An exposed beta strand poses a particular chemical problem for a binder. Its backbone offers hydrogen bonds, but a partner must also suit the side chains around it, which here were a mix of greasy, aromatic and charged groups. The target was an acetyl esterase family enzyme from Eubacteriales, possibly just one domain of it, and the binder was an 87-residue miniprotein. Every structure and binding outcome here was a computer prediction, with nothing measured.

Target sequence: MSDVNGFLTRPLVLICPGGGYEFTFDRKAEAIAVQYIARGFHACVLRYSVVPAKFPQSLYELAWSVAYLRKHAAEYGIKPDKIIVAGFSAGGHLAASLGVFWDKDWLAKETELSAEQMKPNGLLLS

Starting binder: LPRRILLHLMQPEGDRSINRIIYGNKVVRYVLDKNGNVLSVEVRVVNDEEEEEDEEFTEEDTRFLARILRARSPALARAFLRAVRAQ

Modelled complex:
Amino acid sequence: MSDVNGFLTRPLVLICPGGGYEFTFDRKAEAIAVQYIARGFHACVLRYSVVPAKFPQSLYELAWSVAYLRKHAAEYGIKPDKIIVAGFSAGGHLAASLGVFWDKDWLAKETELSAEQMKPNGLLLS
Amino acid sequence: LPRRILLHLMQPEGDRSINRIIYGNKVVRYVLDKNGNVLSVEVRVVNDEEEEEDEEFTEEDTRFLARILRARSPALARAFLRAVRAQ
Repeated sequence: MSDVNGFLTRPLVLICPGGGYEFTFDRKAEAIAVQYIARGFHACVLRYSVVPAKFPQSLYELAWSVAYLRKHAAEYGIKPDKIIVAGFSAGGHLAASLGVFWDKDWLAKETELSAEQMKPNGLLLS
Repeated sequence: LPRRILLHLMQPEGDRSINRIIYGNKVVRYVLDKNGNVLSVEVRVVNDEEEEEDEEFTEEDTRFLARILRARSPALARAFLRAVRAQ
């Protein structure tokens, strides 16, 4: 028996907001999330590490986040092959970086993930 | 999910919004009505195969998450703290 009826699952947008955001809800990122929710997506905002942490720590965090969401996709009603990574401001650079590097051996080794676990199924760059 | 990574998953359900703050292996699920009022808060520790099963909300994690939730609404932070105590 299928764990999912199909009509309850949605693609996901994982949003990388700009750097320097507070530890609270990001109202700009939330407004963007609401727009995608209205278009039939689930939405998720990643609070990645900023100063004093440096790139590529945030890239590892994004890769781990994609893999986590894909692993738990059935639990959250997410289509595991439709995880779209979006970014704006500094988050756009981060999102683009995963788009370029998801299939690189060095990233797989560092994260201990397979390329398929890290693969973004699309990018939305602003 | 490795420690210190924070995800905010937002999912609609009718006029309500279901929100999950996923912070490492800790999940805070809260439900808001259409006006933003807090209807419920639940907390749990997710135990994957490679994680410690008896890990709980530490004082550090509780303080951090309460600060994040308080910026949204003091009522949400209070409900979160009550849920942690009821563990």

In the starting model, the binder's first strand, Leu6 to Pro12, paired with the target's strand through backbone hydrogen bonds to Ala43, Val45 and Arg47. The binder's opening loop lay against the target helix bearing Trp64 and Tyr68, while its first helix reached the target's Phe25 and Glu30. Each variant was built on the current lead, initially this design, and compared with it.

## Variant 1: Two phenylalanines in the first helix

I68F+R72F was predicted to leave binding about the same, so the lead stood. The binder's Ile68 had only grazed the target's Thr24, whereas Phe68 rested against the target's Phe25 and Arg47. Binder position 72 gave up a salt bridge to the target's Glu30 but still lay against it, and no longer held a positive charge near the target's Arg27. Gains and losses may have cancelled.

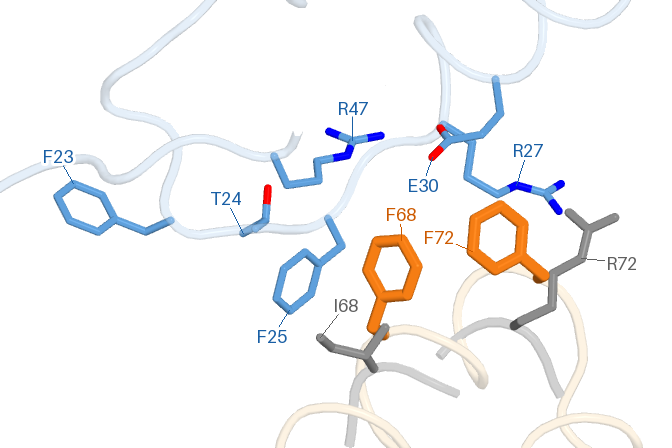
I68F+R72F near the target's Phe25, Arg27, Glu30 and Arg47, with old side chains in gray, new ones in orange and target residues in blue. These views use one predicted model apiece and draw its polar contacts as dashes; the discussion ignores those that don't recur across predictions.

## Variant 2: A ring at position 10

M10F made no appreciable difference to predicted binding and was not kept. Like methionine, the binder's Phe10 held the backbone hydrogen bond to the target's Ala43 and covered Ala33, and it also reached Glu30 and Val45. The position apparently had room for another large hydrophobic side chain.

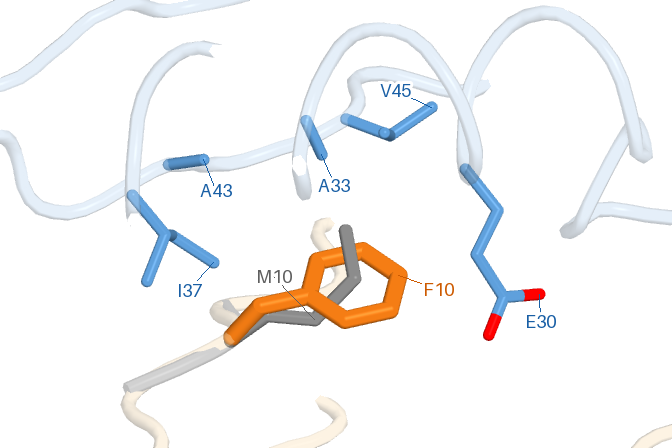
M10F beside the target's Glu30, Ala33, Ile37, Ala43 and Val45.

## Variant 3: A ring in the second helix

With L76F, predicted binding was essentially unchanged, and the lead stayed. Neither leucine nor phenylalanine at this binder position made lasting contact with the target, so the extra hydrophobic surface probably had nothing to work on.

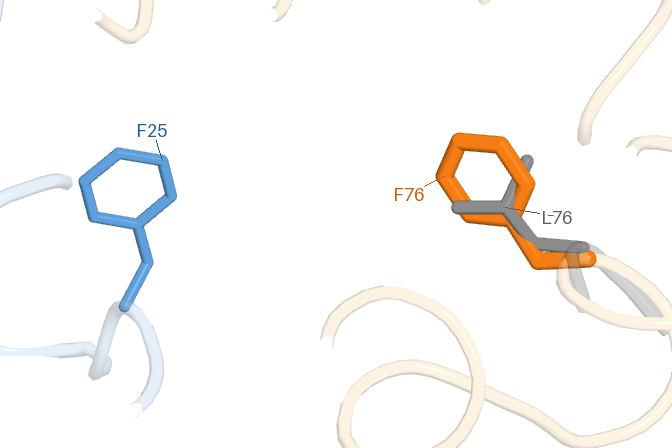
L76F, shown with the target's Phe25.

## Variant 4: Glycine in the strand, leucine in a loop

M10G+D48L was predicted to weaken binding greatly and was dropped. The binder's Gly10 lost both methionine's contact with the target's Ala33 and the backbone bond to Ala43, while its Leu48 could not replace aspartate's salt bridge to the target's Lys71. The binder shifted on the target. Glycine's flexibility makes it a poor strand former, a plausible cause, although either edit could have contributed.

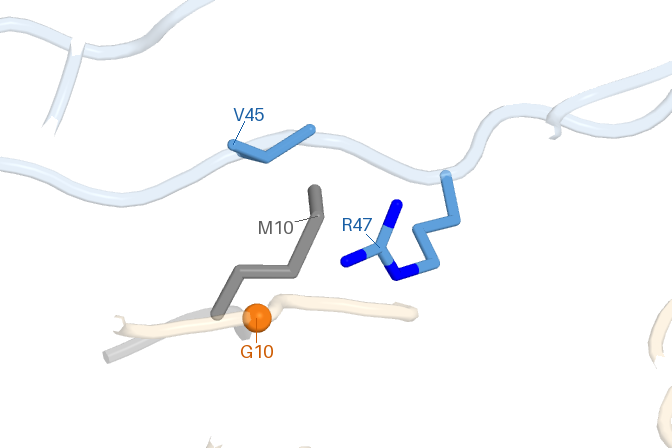
M10G near the target's Val45 and Arg47, with the old binder laid onto the new pose.

## Variant 5: The opening loop and third strand

P2Q+Y30K was also predicted to weaken binding sharply, and the lead was retained. The binder's Pro2 had rested on the target's Trp64, while its Tyr30 had no regular partner on the target. The variant could not be placed with confidence, so its contacts offered no explanation.

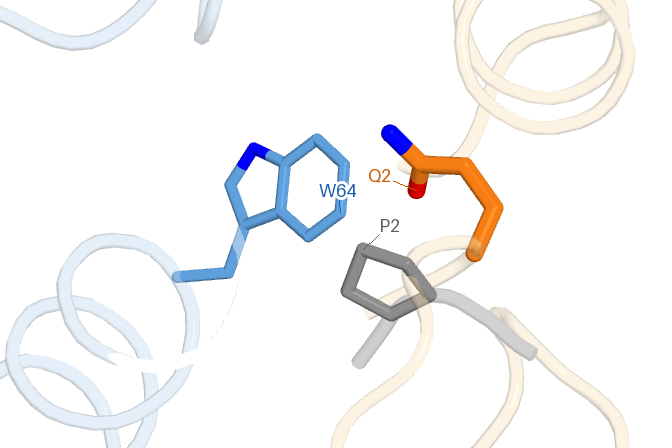
P2Q beside the target's Trp64.

## Variant 6: An acid at position 8

H8E left predicted binding roughly level and was not adopted. The binder's His8 had leaned on the target's Phe25, whereas Glu8 formed a salt bridge with the target's Arg47. The backbone bond to the target's Val45 survived, suggesting an even trade of ring contact for charge pairing.

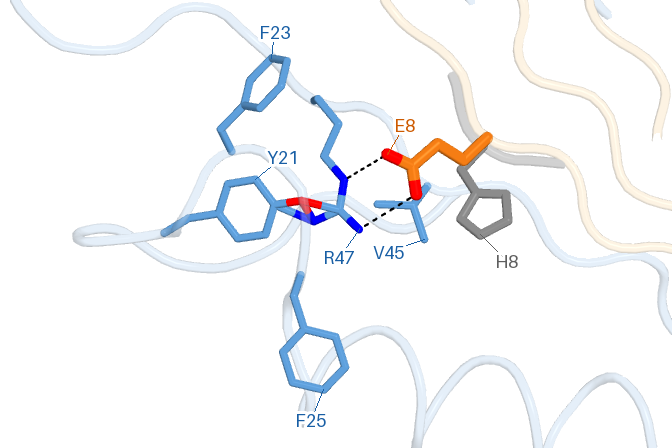
H8E among the target's Phe23, Phe25, Val45 and Arg47.

## Variant 7: The strand's leucines

L7K+L9F was predicted to weaken binding severely and was discarded. The binder's Leu7 had nestled among the target's Cys44, Leu46, Ser65, Tyr68 and Leu69. Lys7 lost Leu46, Ser65 and Leu69, touching Tyr76 instead, as might be expected of a charge avoiding a greasy hollow. Meanwhile the binder's Phe9 exchanged the target's Cys44 for His42, and its Gln11 lost a hydrogen bond to the backbone of the target's Tyr76. Neither edit could be blamed alone.

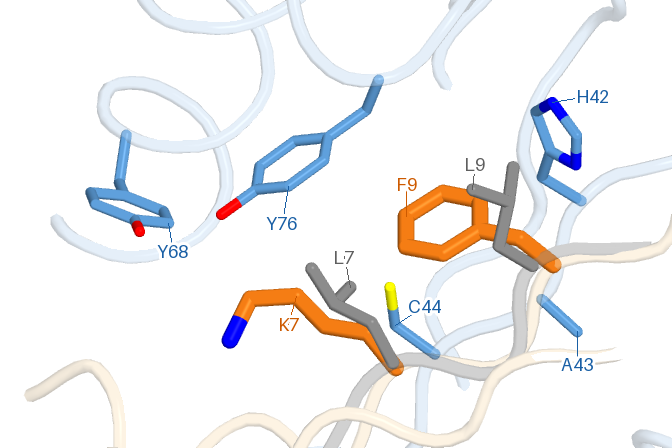
L7K+L9F near the target's His42, Cys44, Tyr68 and Tyr76, with the old binder laid onto the new pose.

## Variant 8: Arginine in the second strand

N19R was predicted to strengthen binding, and it became the current lead. The binder's Asn19 had made no sustained contact, but Arg19 formed a salt bridge with the target's Glu30. The binder's Pro12 also gained contact with the target's Arg10. Arginine's length and positive charge likely let it reach an acid that asparagine could not, without disturbing the paired strand.

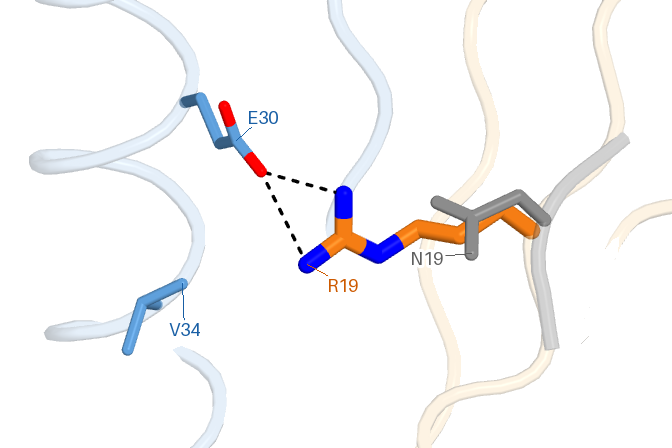
N19R with the target's Glu30 and Val34.

## Variant 9: Two edits along the second strand

R19E+I22L was predicted to weaken binding, so the lead kept Arg19 and Ile22. The binder's Glu19 lost the salt bridge, consistent with one acid being a poor partner for another, the target's Glu30. The binder's Leu22 still touched the target's Tyr68 but lacked isoleucine's contact with Tyr76. Either loss could have mattered.

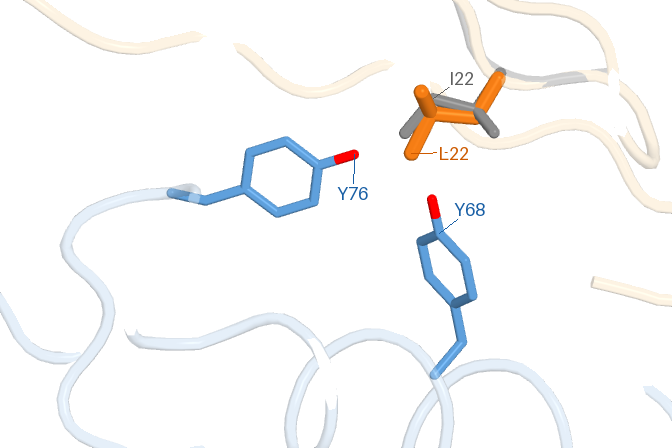
I22L beside the target's Tyr68 and Tyr76.

## Variant 10: Neighbours in the first strand

For L9Y+M10T, the prediction was much weaker binding, and neither edit was kept. The binder's Tyr9 extended beyond leucine's partners, the target's Cys44 and Tyr76, to Leu12, His42 and Ile78. It hydrogen-bonded to the backbone of the target's Tyr76, while the binder's Gln11 lost its own bond there. The smaller Thr10 left the target's Ala33 and Val45 for Ile37, and the whole binder moved. A wider spread of contacts did not mean a better fit.

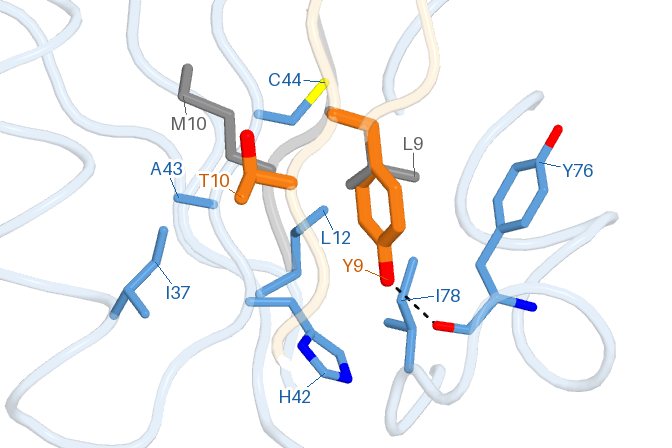
L9Y+M10T among the target's Leu12, Ile37, His42, Cys44, Tyr76 and Ile78.

## Variant 11: Rings facing the target's helices

I5F+R20Y had little effect on predicted binding and was set aside. The binder's Phe5 kept isoleucine's contacts with the target's Glu61 and Trp64 and added Ser65 and Tyr68, but the binder's Leu1 and Leu7 lost touch with that tyrosine. The binder's Tyr20 lay on the target's Tyr76, as arginine had. The rings seemed mainly to redistribute existing packing.

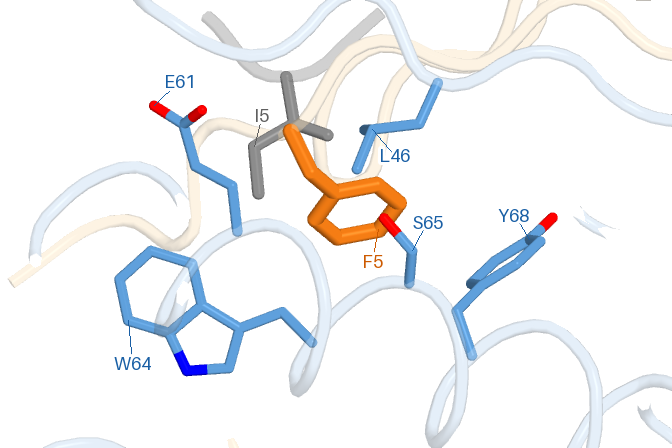
I5F beside the target's Glu61, Trp64, Ser65 and Tyr68.

## Variant 12: Leucine at position 8

H8L was predicted to weaken binding substantially, leaving the lead in place. The binder's Leu8 abandoned the target's Phe25 for Ile37, and its backbone bonded to the target's Ala43 instead of Val45. The binder's Leu7 also lost the target's Tyr68 and Leu69. This suggested that the strand had slipped out of register. Since glutamate had been tolerated, a polar side chain here may help set the alignment.

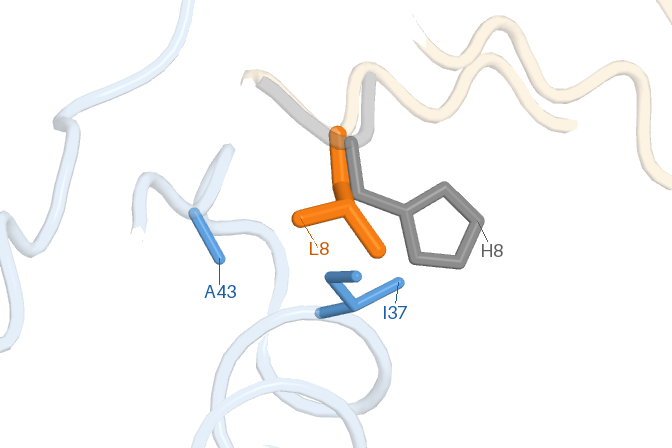
H8L near the target's Ile37 and Ala43, with the old binder laid onto the new pose.

## Variant 13: A histidine and a charge reversal

Q11H+R72E was predicted to weaken binding and was not carried forward. The binder's His11 still lay against the target's His42 but lacked glutamine's hydrogen bond to the Tyr76 backbone. The binder's Glu72 lost arginine's links to the target's Glu30 and Arg27. Losing that Glu30 salt bridge had been tolerated in variant 1, so the added negative charge or the missing glutamine bond seemed likelier causes.

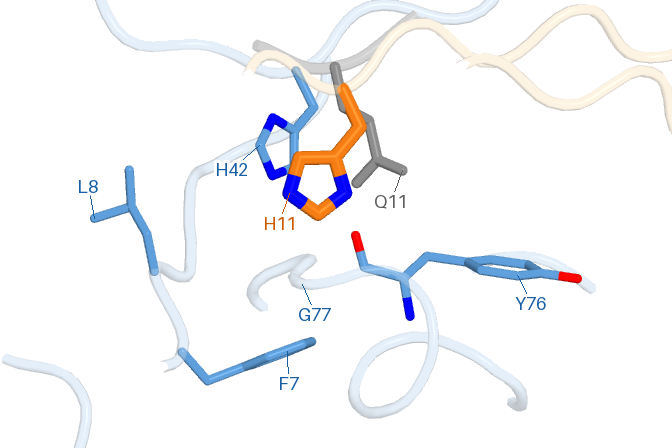
Q11H near the target's His42, Tyr76 and Gly77.

## Variant 14: Added bulk in strand and helix

L9F+A71V was predicted to weaken binding markedly, and the lead held. The binder's Phe9 spread onto the target's Leu12, His42 and Ile78, much as tyrosine had. Its Val71 touched the target's Phe23 in place of alanine's partners, Thr24, Phe25 and Arg27, and its Arg72 lost the salt bridge to the target's Glu30. Every variant with a ring at binder position 9 had fared badly, hinting at a size limit, but each carried a second edit.

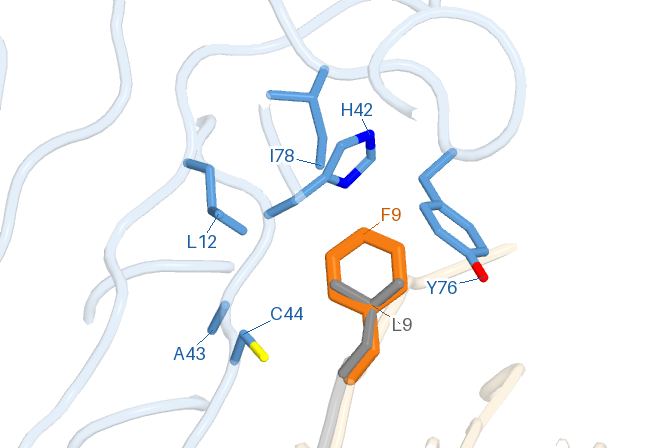
L9F among the target's Leu12, His42, Cys44, Tyr76 and Ile78.

## Variant 15: Tryptophan in the first helix

Predicted binding barely moved with I68W, which was not kept. The binder's Ile68 had only brushed the target's Phe23, Phe25 and Arg47, whereas Trp68 hydrogen-bonded to the target's Asp26. The binder's Arg72 also paired with Asp26, while its Arg19 lost the target's Glu30 and its His8 bonded to that acid instead. These polar exchanges apparently balanced out.

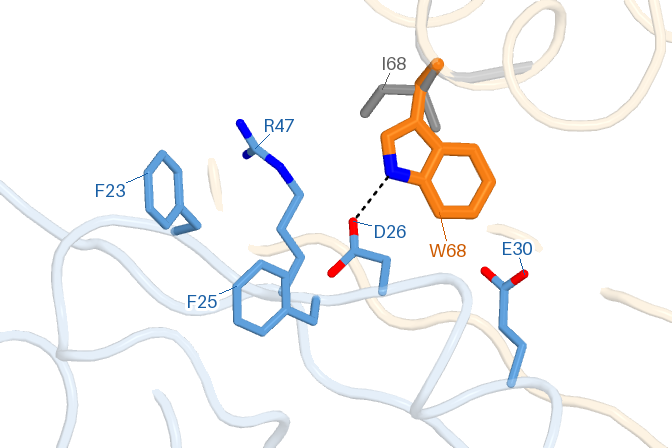
I68W near the target's Phe23, Phe25, Asp26, Glu30 and Arg47.

## Variant 16: Arginine at the strand's end

P12R was predicted to bind about as well as the lead and did not replace it. The binder's Arg12 kept proline's contact with the target's Ile37, lost the one with the target's Arg10, and found no salt bridge. Proline's ring appeared to be dispensable here.

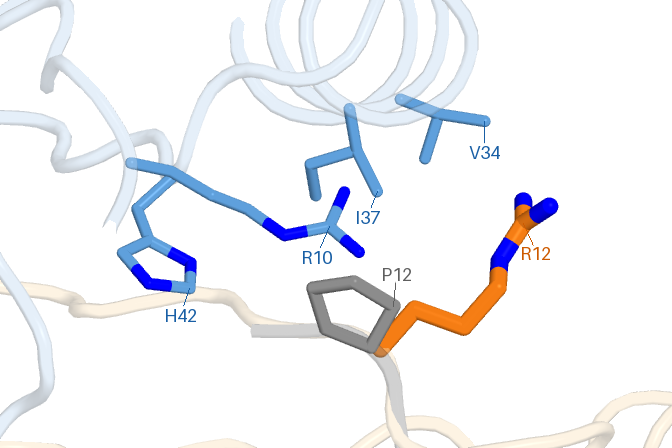
P12R beside the target's Arg10, Val34, Ile37 and His42.

## Variant 17: The first residue and position 12

L1M+P12Q was predicted to strengthen binding and became the current lead. The binder's Met1 left leucine's place on the target's Tyr68 and only skimmed Gln57, Tyr60 and Trp64. Its Gln12 kept the target's Ile37 but lost Arg10. Elsewhere, the binder's Arg3 replaced Pro2 on the target's Trp64, its Ile5 took over from Leu7 on the target's Tyr68, and its Asp48 regained the salt bridge to the target's Lys71. This resettling may have helped, but the contacts gave no clear cause, and neither edit was tested alone.

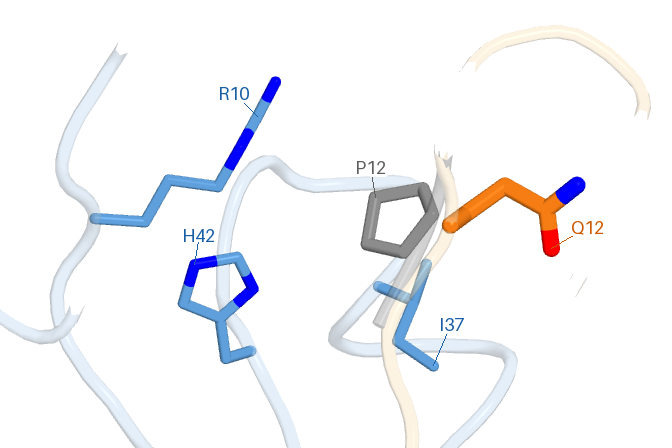
P12Q beside the target's Arg10, Ile37 and His42.

## What this target wants

The best design carried L1M+N19R+P12Q. It was predicted to bind far more strongly than the starting design, with a confidently modelled interface.

Final binder: MPRRILLHLMQQEGDRSIRRIIYGNKVVRYVLDKNGNVLSVEVRVVNDEEEEEDEEFTEEDTRFLARILRARSPALARAFLRAVRAQ

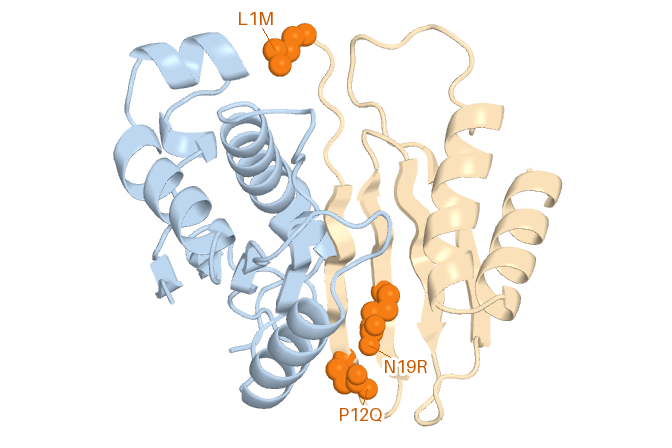
The final complex, with the target in pale blue, the binder in pale orange and the side chains that differ from the start as orange spheres.

The predictions favored a binder strand held in register, with positions 6, 8 and 10 bonded to the backbone of the target's Arg47, Val45 and Ala43. Leucine suited binder position 7, in the hollow by the target's Leu46 and Leu69, and position 9, against Cys44 and Tyr76. Position 8 accepted polar histidine or glutamate, and position 10 a large hydrophobe, methionine or phenylalanine, over the target's Ala33. The binder's Gln11 supplied hydrogen bonds to the target's His42 and the Tyr76 backbone.

Around that strand, the predictions favored covering the target's Trp64 and Tyr68 and matching its charges. The binder's Arg72 paired with the target's Glu30, Arg44 with Glu75, and Asp48 with Lys71. Arginine at binder position 19 was the only edit to give a predicted gain alone, although its salt bridge was no longer evident in the final model.

The clearest thing to avoid was leucine at binder position 8. On the less certain evidence of paired edits, the predictions also disfavored lysine at 7, rings at 9, small residues at 10, and acids at 19 or 72, near the target's Glu30. Extra aromatic bulk at the edges of the interface brought no predicted gain.